# Side-chain edits to a minibinder for a Brevundimonas DUF2267 protein

The target is a DUF2267 domain-containing protein from Brevundimonas.

Target sequence: MSPQTQPTLTFDTLIARAAEAVDLTPGQVRAALTGALGLLDKHADRGPLADLYAALPGAEHAAGSPEARPRGGGLFGGLMKSAGGVSGAAIADAMGALDGMKRIGVDKDDLKRLLPVAREQVTQATGQDLLGDVIRTVPGVGPMLGG

Starting minibinder: PTLEEIARRLYERGDRLAERAYDLYAKPESGEDLIRAGRLFLSAANYYGRASAVELEIKLRKAAQ

Folding the sequences together gives this model.
Amino acid sequence: MSPQTQPTLTFDTLIARAAEAVDLTPGQVRAALTGALGLLDKHADRGPLADLYAALPGAEHAAGSPEARPRGGGLFGGLMKSAGGVSGAAIADAMGALDGMKRIGVDKDDLKRLLPVAREQVTQATGQDLLGDVIRTVPGVGPMLGG
Amino acid sequence: PTLEEIARRLYERGDRLAERAYDLYAKPESGEDLIRAGRLFLSAANYYGRASAVELEIKLRKAAQ
């Protein structure tokens, strides 16, 4: 097995490690991290995002999947997109993502436990908080997503 | 206070507003609750933006050293 073609941490191994650490199923963690990546892919700065994708094989593919697509609709979403500028758009998408996660049994408190664990796993594997760096570029919602 | 402490305080204020906003968003009694939740989220985003600007200042000062 050659480590040059399979980095120590991939999106799939991140999911498995995080699920074990926060007592969620791998399916729940996959859905949560995929939705988070979709939000980041739409709203975060390109530079830090490219660094994350390079360091975490599988993440870019997941972020582009239909399951990742942000869904900030409805009355609240329309209000935030029309009145809140770029921050409002990110907030609308984040709340839509949270609504979607609730339907599969992942609530806000689960996500508050999950995201720091994911950040630590990436930091341990790469020496840098690449996921945190990406999250902090999301206008208005960065701390909500990683805090 | 240090720039690091100023940024931390701004993040904490944003977090409190976001938690209140989410509570209204999650269990609204009327359309007015959703409007108020939106305003609280935007206020939280403002605090987060200010905190981010302070963190950029910290980075610029370190880079100048």

All structures and binding effects described here were computed, and none was measured.

1. Y22F+E57K was predicted to be damaging. Y22, on the binder's first helix, had rested against the target's M95, L98 and K108, while E57, on the second helix, had no lasting contact. Phenylalanine keeps the ring but drops the hydroxyl, and E57K reverses a charge. The variant could not be placed reliably on the target, so the cause stayed unclear, and the starting design was kept.

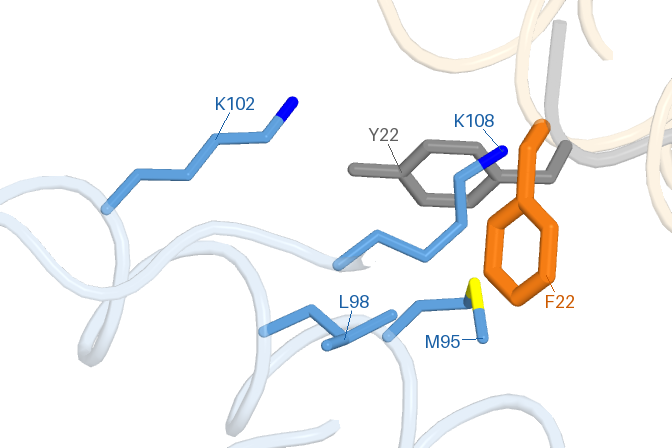
Y22F near the target's M95, L98, K102 and K108, with the old side chain in gray, the new one in orange and target residues in blue. Here and below, any dashes link polar atoms that lie close in one sampled model; the text goes by what most predictions agree on, which may be fewer bonds.

2. With A26D+L60K, predicted affinity was lower. Neither A26, at the end of the first helix, nor L60, far along the second, had engaged the target consistently. Both edits put a charge in place of a nonpolar side chain. The variant's binding geometry was uncertain, and the earlier contacts offered no explanation.

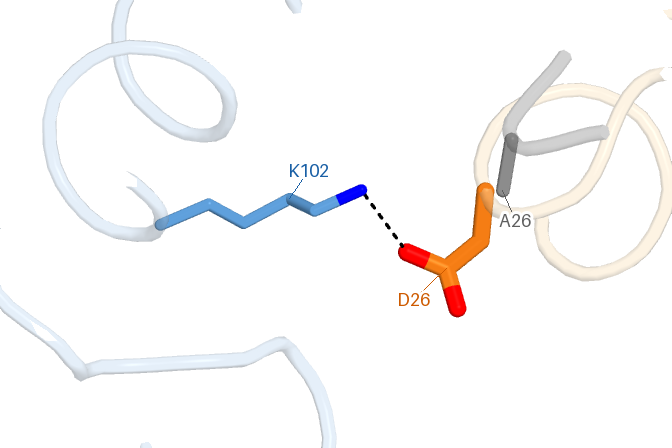
A26D beside the target's K102.

3. A45S+Y48W was predicted to be strongly damaging. On the second helix, A45 had sat against the target's G140, and Y48 against its P143 and M144. A more polar serine or a bulkier tryptophan may have fitted this stretch poorly, though no dependable model of the complex emerged to show it.

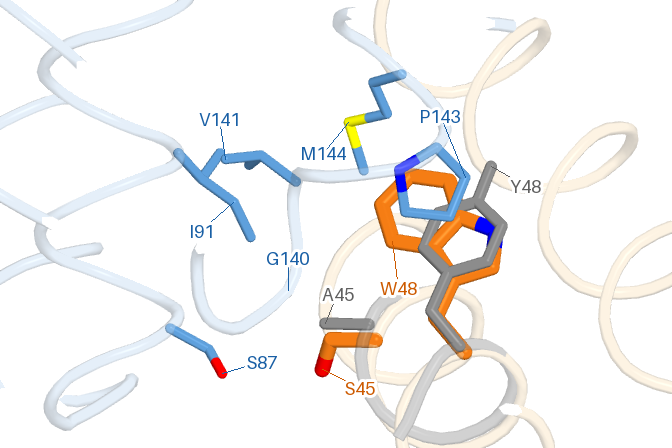
A45S+Y48W laid onto the earlier design's pose, near the target's S87, G140, P143 and M144.

4. Predicted affinity was much lower for Y11M+Y48R. Both tyrosines, one from each helix, had leaned on the target's P143, and Y48 also on its M144. Aromatic rings often stack well against proline, and flexible methionine and charged arginine may have been poor substitutes. The variant had no well-defined placement.

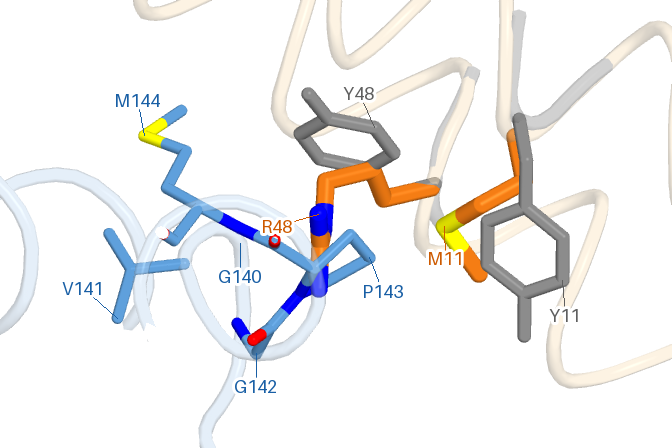
Y11M+Y48R overlaid on the earlier design's pose, beside the target's G140 to M144.

5. Y25L+Y48A was predicted to be very damaging. Y25, late in the first helix, had touched the target's F76, M95 and D99 and hydrogen-bonded to D99, a bond that leucine's side chain cannot make. Alanine removed the ring that had covered the target's P143 and M144. Either loss could explain why the variant found no convincing position, and the starting design remained the best design so far.

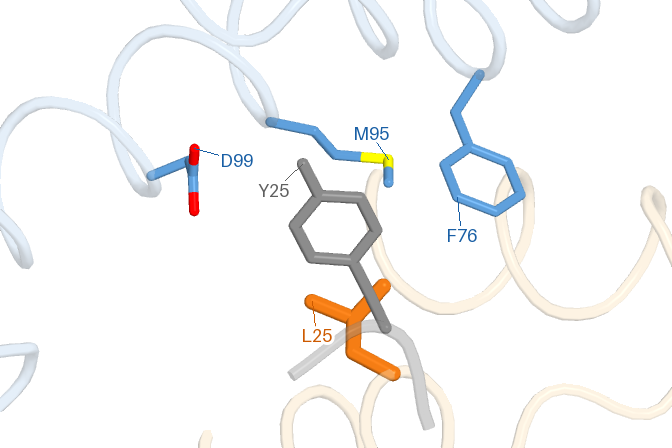
Y25L with the target's F76, M95 and D99.

6. Y11F+E19K+G38H was predicted to be advantageous. G38, on the second helix, had only grazed the target's F76 and M80, whereas histidine lay against its F76 and L79. The binder also shifted: F11 met the target's P139 instead of P143, which now touched the binder's D15 and A18. K19 gave up the salt bridges from E19 to the target's K108 and K112 and merely brushed P143. Filling the space above a glycine with a ring was a plausible source of the gain, although no edit was tested alone. All three were carried forward.

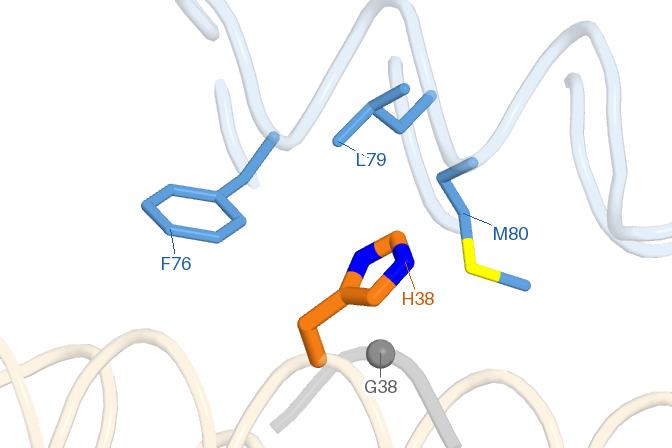
G38H with the target's F76, L79 and M80.

7. For F11Y+A26D, predicted affinity was higher. The restored tyrosine stayed on the target's P139. D26 kept alanine's backbone hydrogen bond to the target's K102 and its contact with K108, and added a hydrogen bond to the K108 backbone. The binder's K27 also formed a salt bridge with the target's D107. These gains may have outweighed the like charges of D26 and D107 lying close together. A26D had fared worse in variant 2, so its value probably depended on the shifted pose or the accompanying edit. This variant became the best design so far.

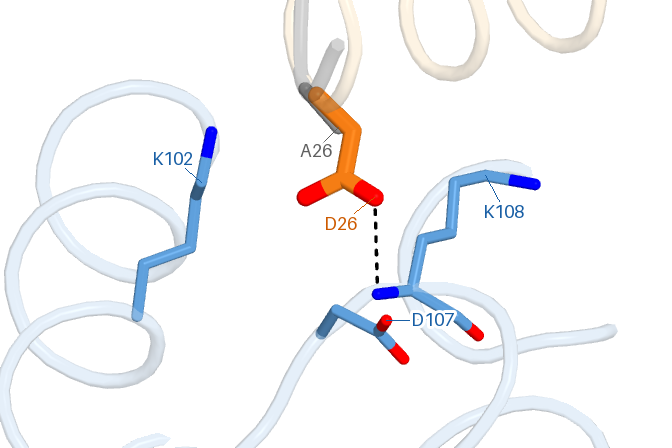
A26D among the target's K102, D107 and K108.

8. Y11W+F41M gave a much lower predicted affinity. W11 spread from the target's P139 onto T137 and V138, and M41, in the middle of the second helix, touched the same target residues as F41: M80, I91 and M95. Elsewhere, the binder's D26 gained a salt bridge to the target's K102, but K27 lost its bridge to D107 and Y22 its hydrogen bond to the G140 backbone. Tryptophan may have nudged the binder out of place, or methionine may have filled the hydrophobic patch less snugly than a rigid ring. Neither edit was kept.

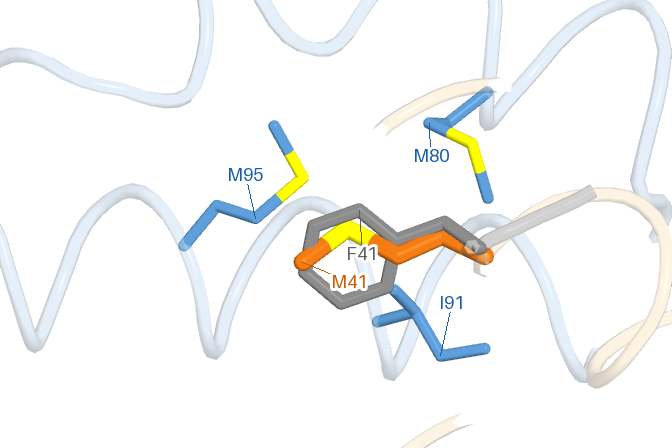
F41M against the target's M80, I91 and M95.

9. Y11N+D15T was predicted to be highly damaging. These neighbours on the first helix had lain against the target's P139 and P143, respectively. Asparagine offers proline little nonpolar surface, and threonine's branched side chain tends to suit helices poorly. Both explanations remained tentative because the modelled complex was unreliable.

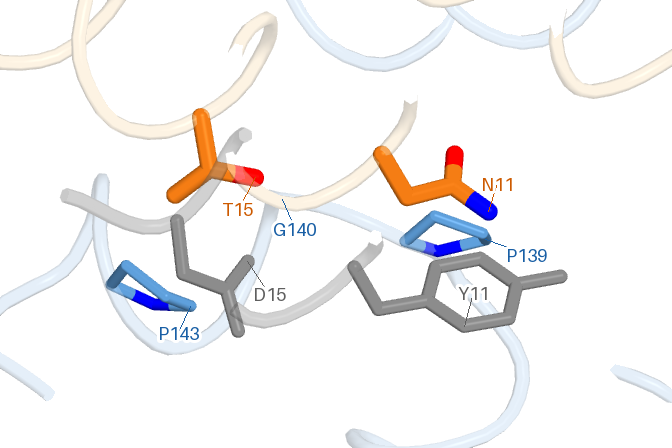
Y11N+D15T near the target's P139, G140 and P143.

10. K19R+A45E was predicted to be advantageous. R19, like the lysine before it, only skimmed the target's K108 and P143. The larger change was on the second helix, where A45 had touched the target's G84. E45 reached its M80 and G85, and hydrogen-bonded to the backbone of V86 and S87 and to the S87 side chain. A carboxylate is a good partner for a loop's exposed amides and hydroxyls, making E45 the likelier contributor, though the edits were not separated. Both joined the best design so far.

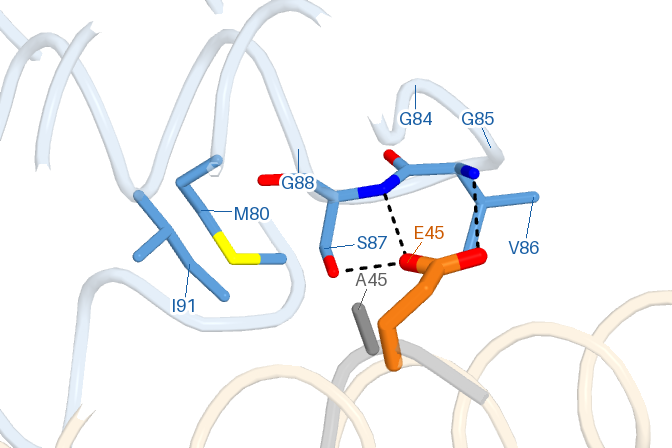
A45E beside the target's M80, the G84 to G88 stretch and I91.

11. Predicted affinity was far lower with Y22W+D26E. Y22 had contacted the target's A94, K108, P143 and M144. Tryptophan left K108, added I91, M95 and L98, and retained a hydrogen bond to the G140 backbone. The longer E26 still bonded to the target's K108 backbone, but lost the L98 contact and the backbone bond to K102. The binder's Y25 also lost its bond to the target's G73 backbone and its packing against D99. The extra bulk may have disturbed a close fit at the end of the first helix, and both edits were dropped.

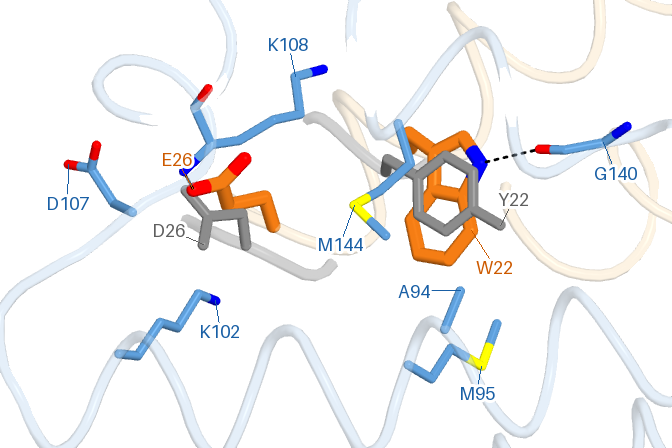
Y22W+D26E with the target's A94, M95, K102, D107, K108, G140 and M144.

12. D15K+I35V was predicted to be severely damaging. D15 had rested on the target's P143, and I35, early in the second helix, on its F76. One edit reversed a charge and lengthened the side chain, while the other trimmed a hydrophobic contact. With no trustworthy placement for the variant, their effects could not be told apart.

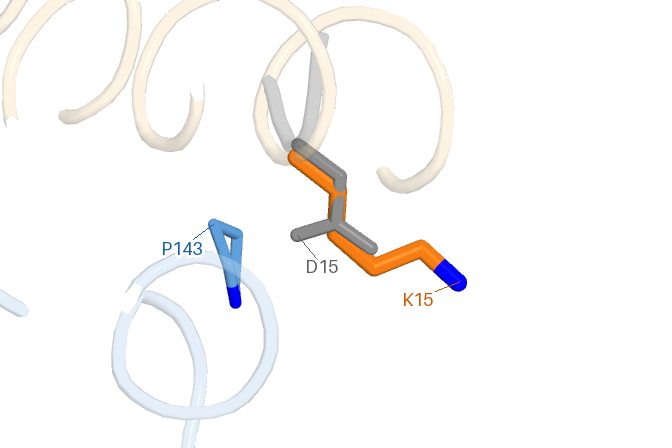
D15K laid onto the earlier design's pose, next to the target's P143.

13. D26Y+H38Y+G49N had a lower predicted affinity. Y26 removed the like-charge pairing with the target's D107 and traded the hydrogen bond to the K108 backbone for one to V106. Y38 added the target's M80 to its contacts with F76 and L79, and N49 bonded to the backbone of V86, which glycine had scarcely reached. Against these gains, the binder's Y22 and D23 stopped packing against the target's K108, and K27 against D107. Loosening there may have mattered, but the contacts did not clearly explain the result. Variant 10 stayed the best design so far.

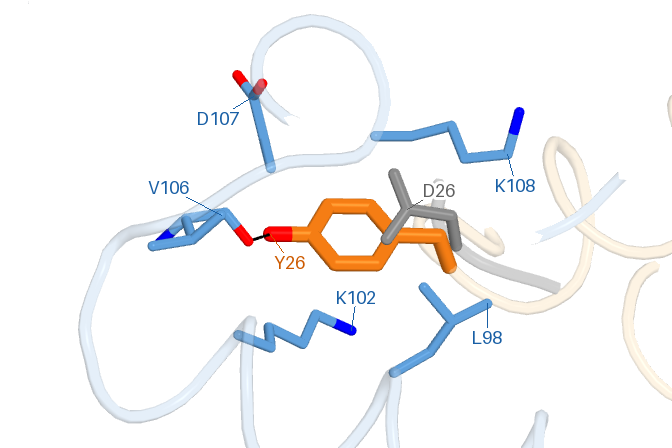
D26Y among the target's L98, K102, V106, D107 and K108.

14. Y22F+R39I was predicted to be strongly damaging. Position 39, on the second helix, had no persistent target contact as either residue. Without a hydroxyl, F22 could not make tyrosine's hydrogen bond to the target's G140 backbone. The binder adopted a different pose, with F22 against the target's V86, A90, G140 and V141. Together with variant 1, this suggested that the hydroxyl helped to orient the binder, although Y22F was never tried alone.

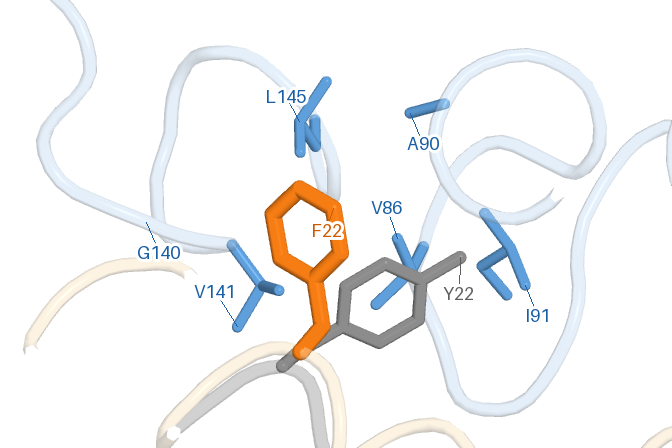
Y22F with the old binder laid onto the new pose, near the target's V86, A90, G140 and V141.

15. A18S+L34G lowered predicted affinity sharply. A18, midway along the first helix, had touched the target's P143, and L34 had covered its F76. Serine brings a polar group to a nonpolar contact, while glycine removes the side chain and can weaken a helix. Either might have cost the variant its well-defined position on the target.

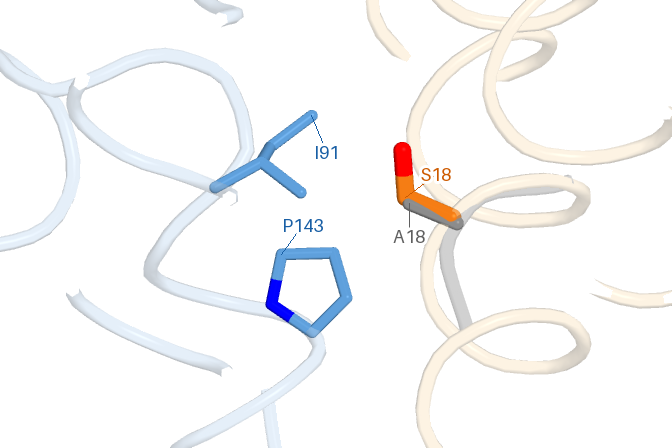
A18S overlaid on the earlier design's pose, with the target's I91 and P143.

16. Predicted affinity was much lower for A18F+D23H. Phenylalanine may have been too large for alanine's place beside the target's P143. D23, further along the first helix, had formed salt bridges with the target's K108 and K112, which histidine cannot reproduce because it has no negative charge. The variant's placement was too uncertain to confirm either idea.

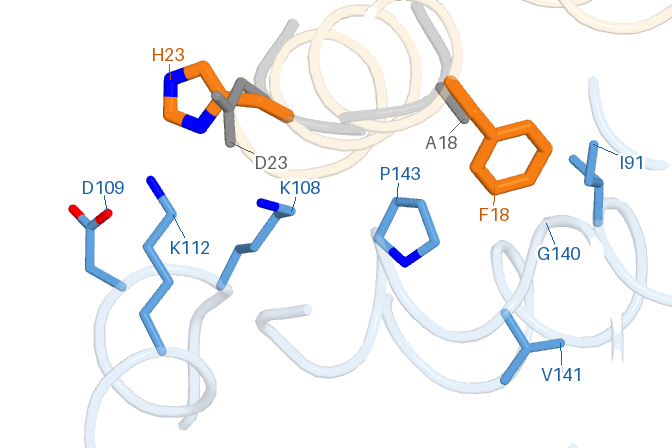
A18F+D23H laid onto the earlier design's pose, near the target's I91, K108, K112 and P143.

17. L42F+G49P was predicted to be very damaging. F42 extended leucine's contact with the target's M80 to A83 and G84, and P49 settled against its V86. However, the binder's Y25 lost its hydrogen bond to the target's G73 backbone, and D26 moved off L98. Proline lacks the amide hydrogen that a helix needs and may have strained the second helix, or the larger ring may have displaced the binder. Neither edit was carried forward.

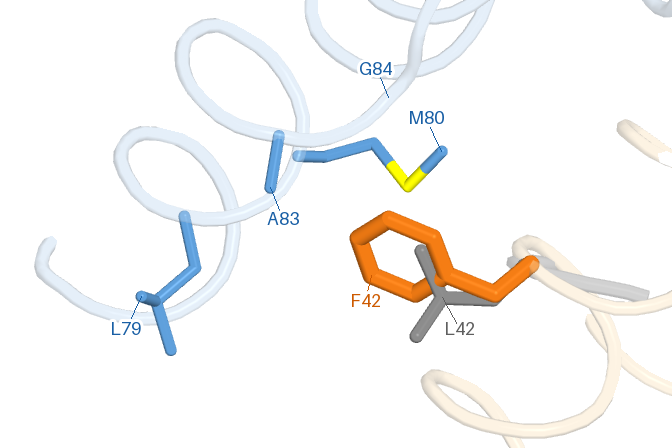
L42F against the target's L79, M80, A83 and G84.

The best design overall was variant 10, with a much higher predicted affinity than the start and a confidently modelled interface. It carried E19R+A26D+G38H+A45E.

Final sequence: PTLEEIARRLYERGDRLARRAYDLYDKPESGEDLIRAHRLFLSAENYYGRASAVELEIKLRKAAQ

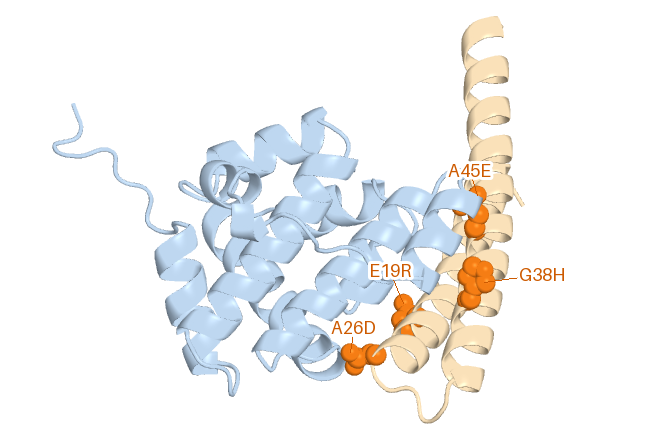
The final complex, with the target in pale blue, the binder in pale orange and side chains that differ from the start as orange spheres.

Because edits always came in groups, the preferences at single positions are inferences. The predictions favor covering the target's hydrophobic helical surface with the binder's second helix: L34, I35 and H38 around the target's F76 and L79, and F41 and L42 around its M80, I91 and M95. Beside this patch, they favor glutamate at binder position 45 to hydrogen-bond with the target's V86 and S87.

Near the target's P139 to M144, the predictions favor tyrosine or phenylalanine at binder position 11, aspartate at 15, a small alanine at 18, and tyrosines at 22 and 48. Y22 bonds to the target's G140 backbone, and the binder's Y25 to its G73 backbone and D99. At the target's charged edge, the favored arrangement pairs the binder's D23 with K108 and K112, its D26 with the K108 backbone, and its K27 with D107 and D109.

The predictions argue against tryptophan at binder positions 11, 22 and 48, losing the Y22 hydroxyl, shrinking the hydrophobic side chains that face the target's F76, and putting proline inside the second helix. They also caution against adding bulk just to gain contacts, since several variants that touched more of the target had lower predicted affinity.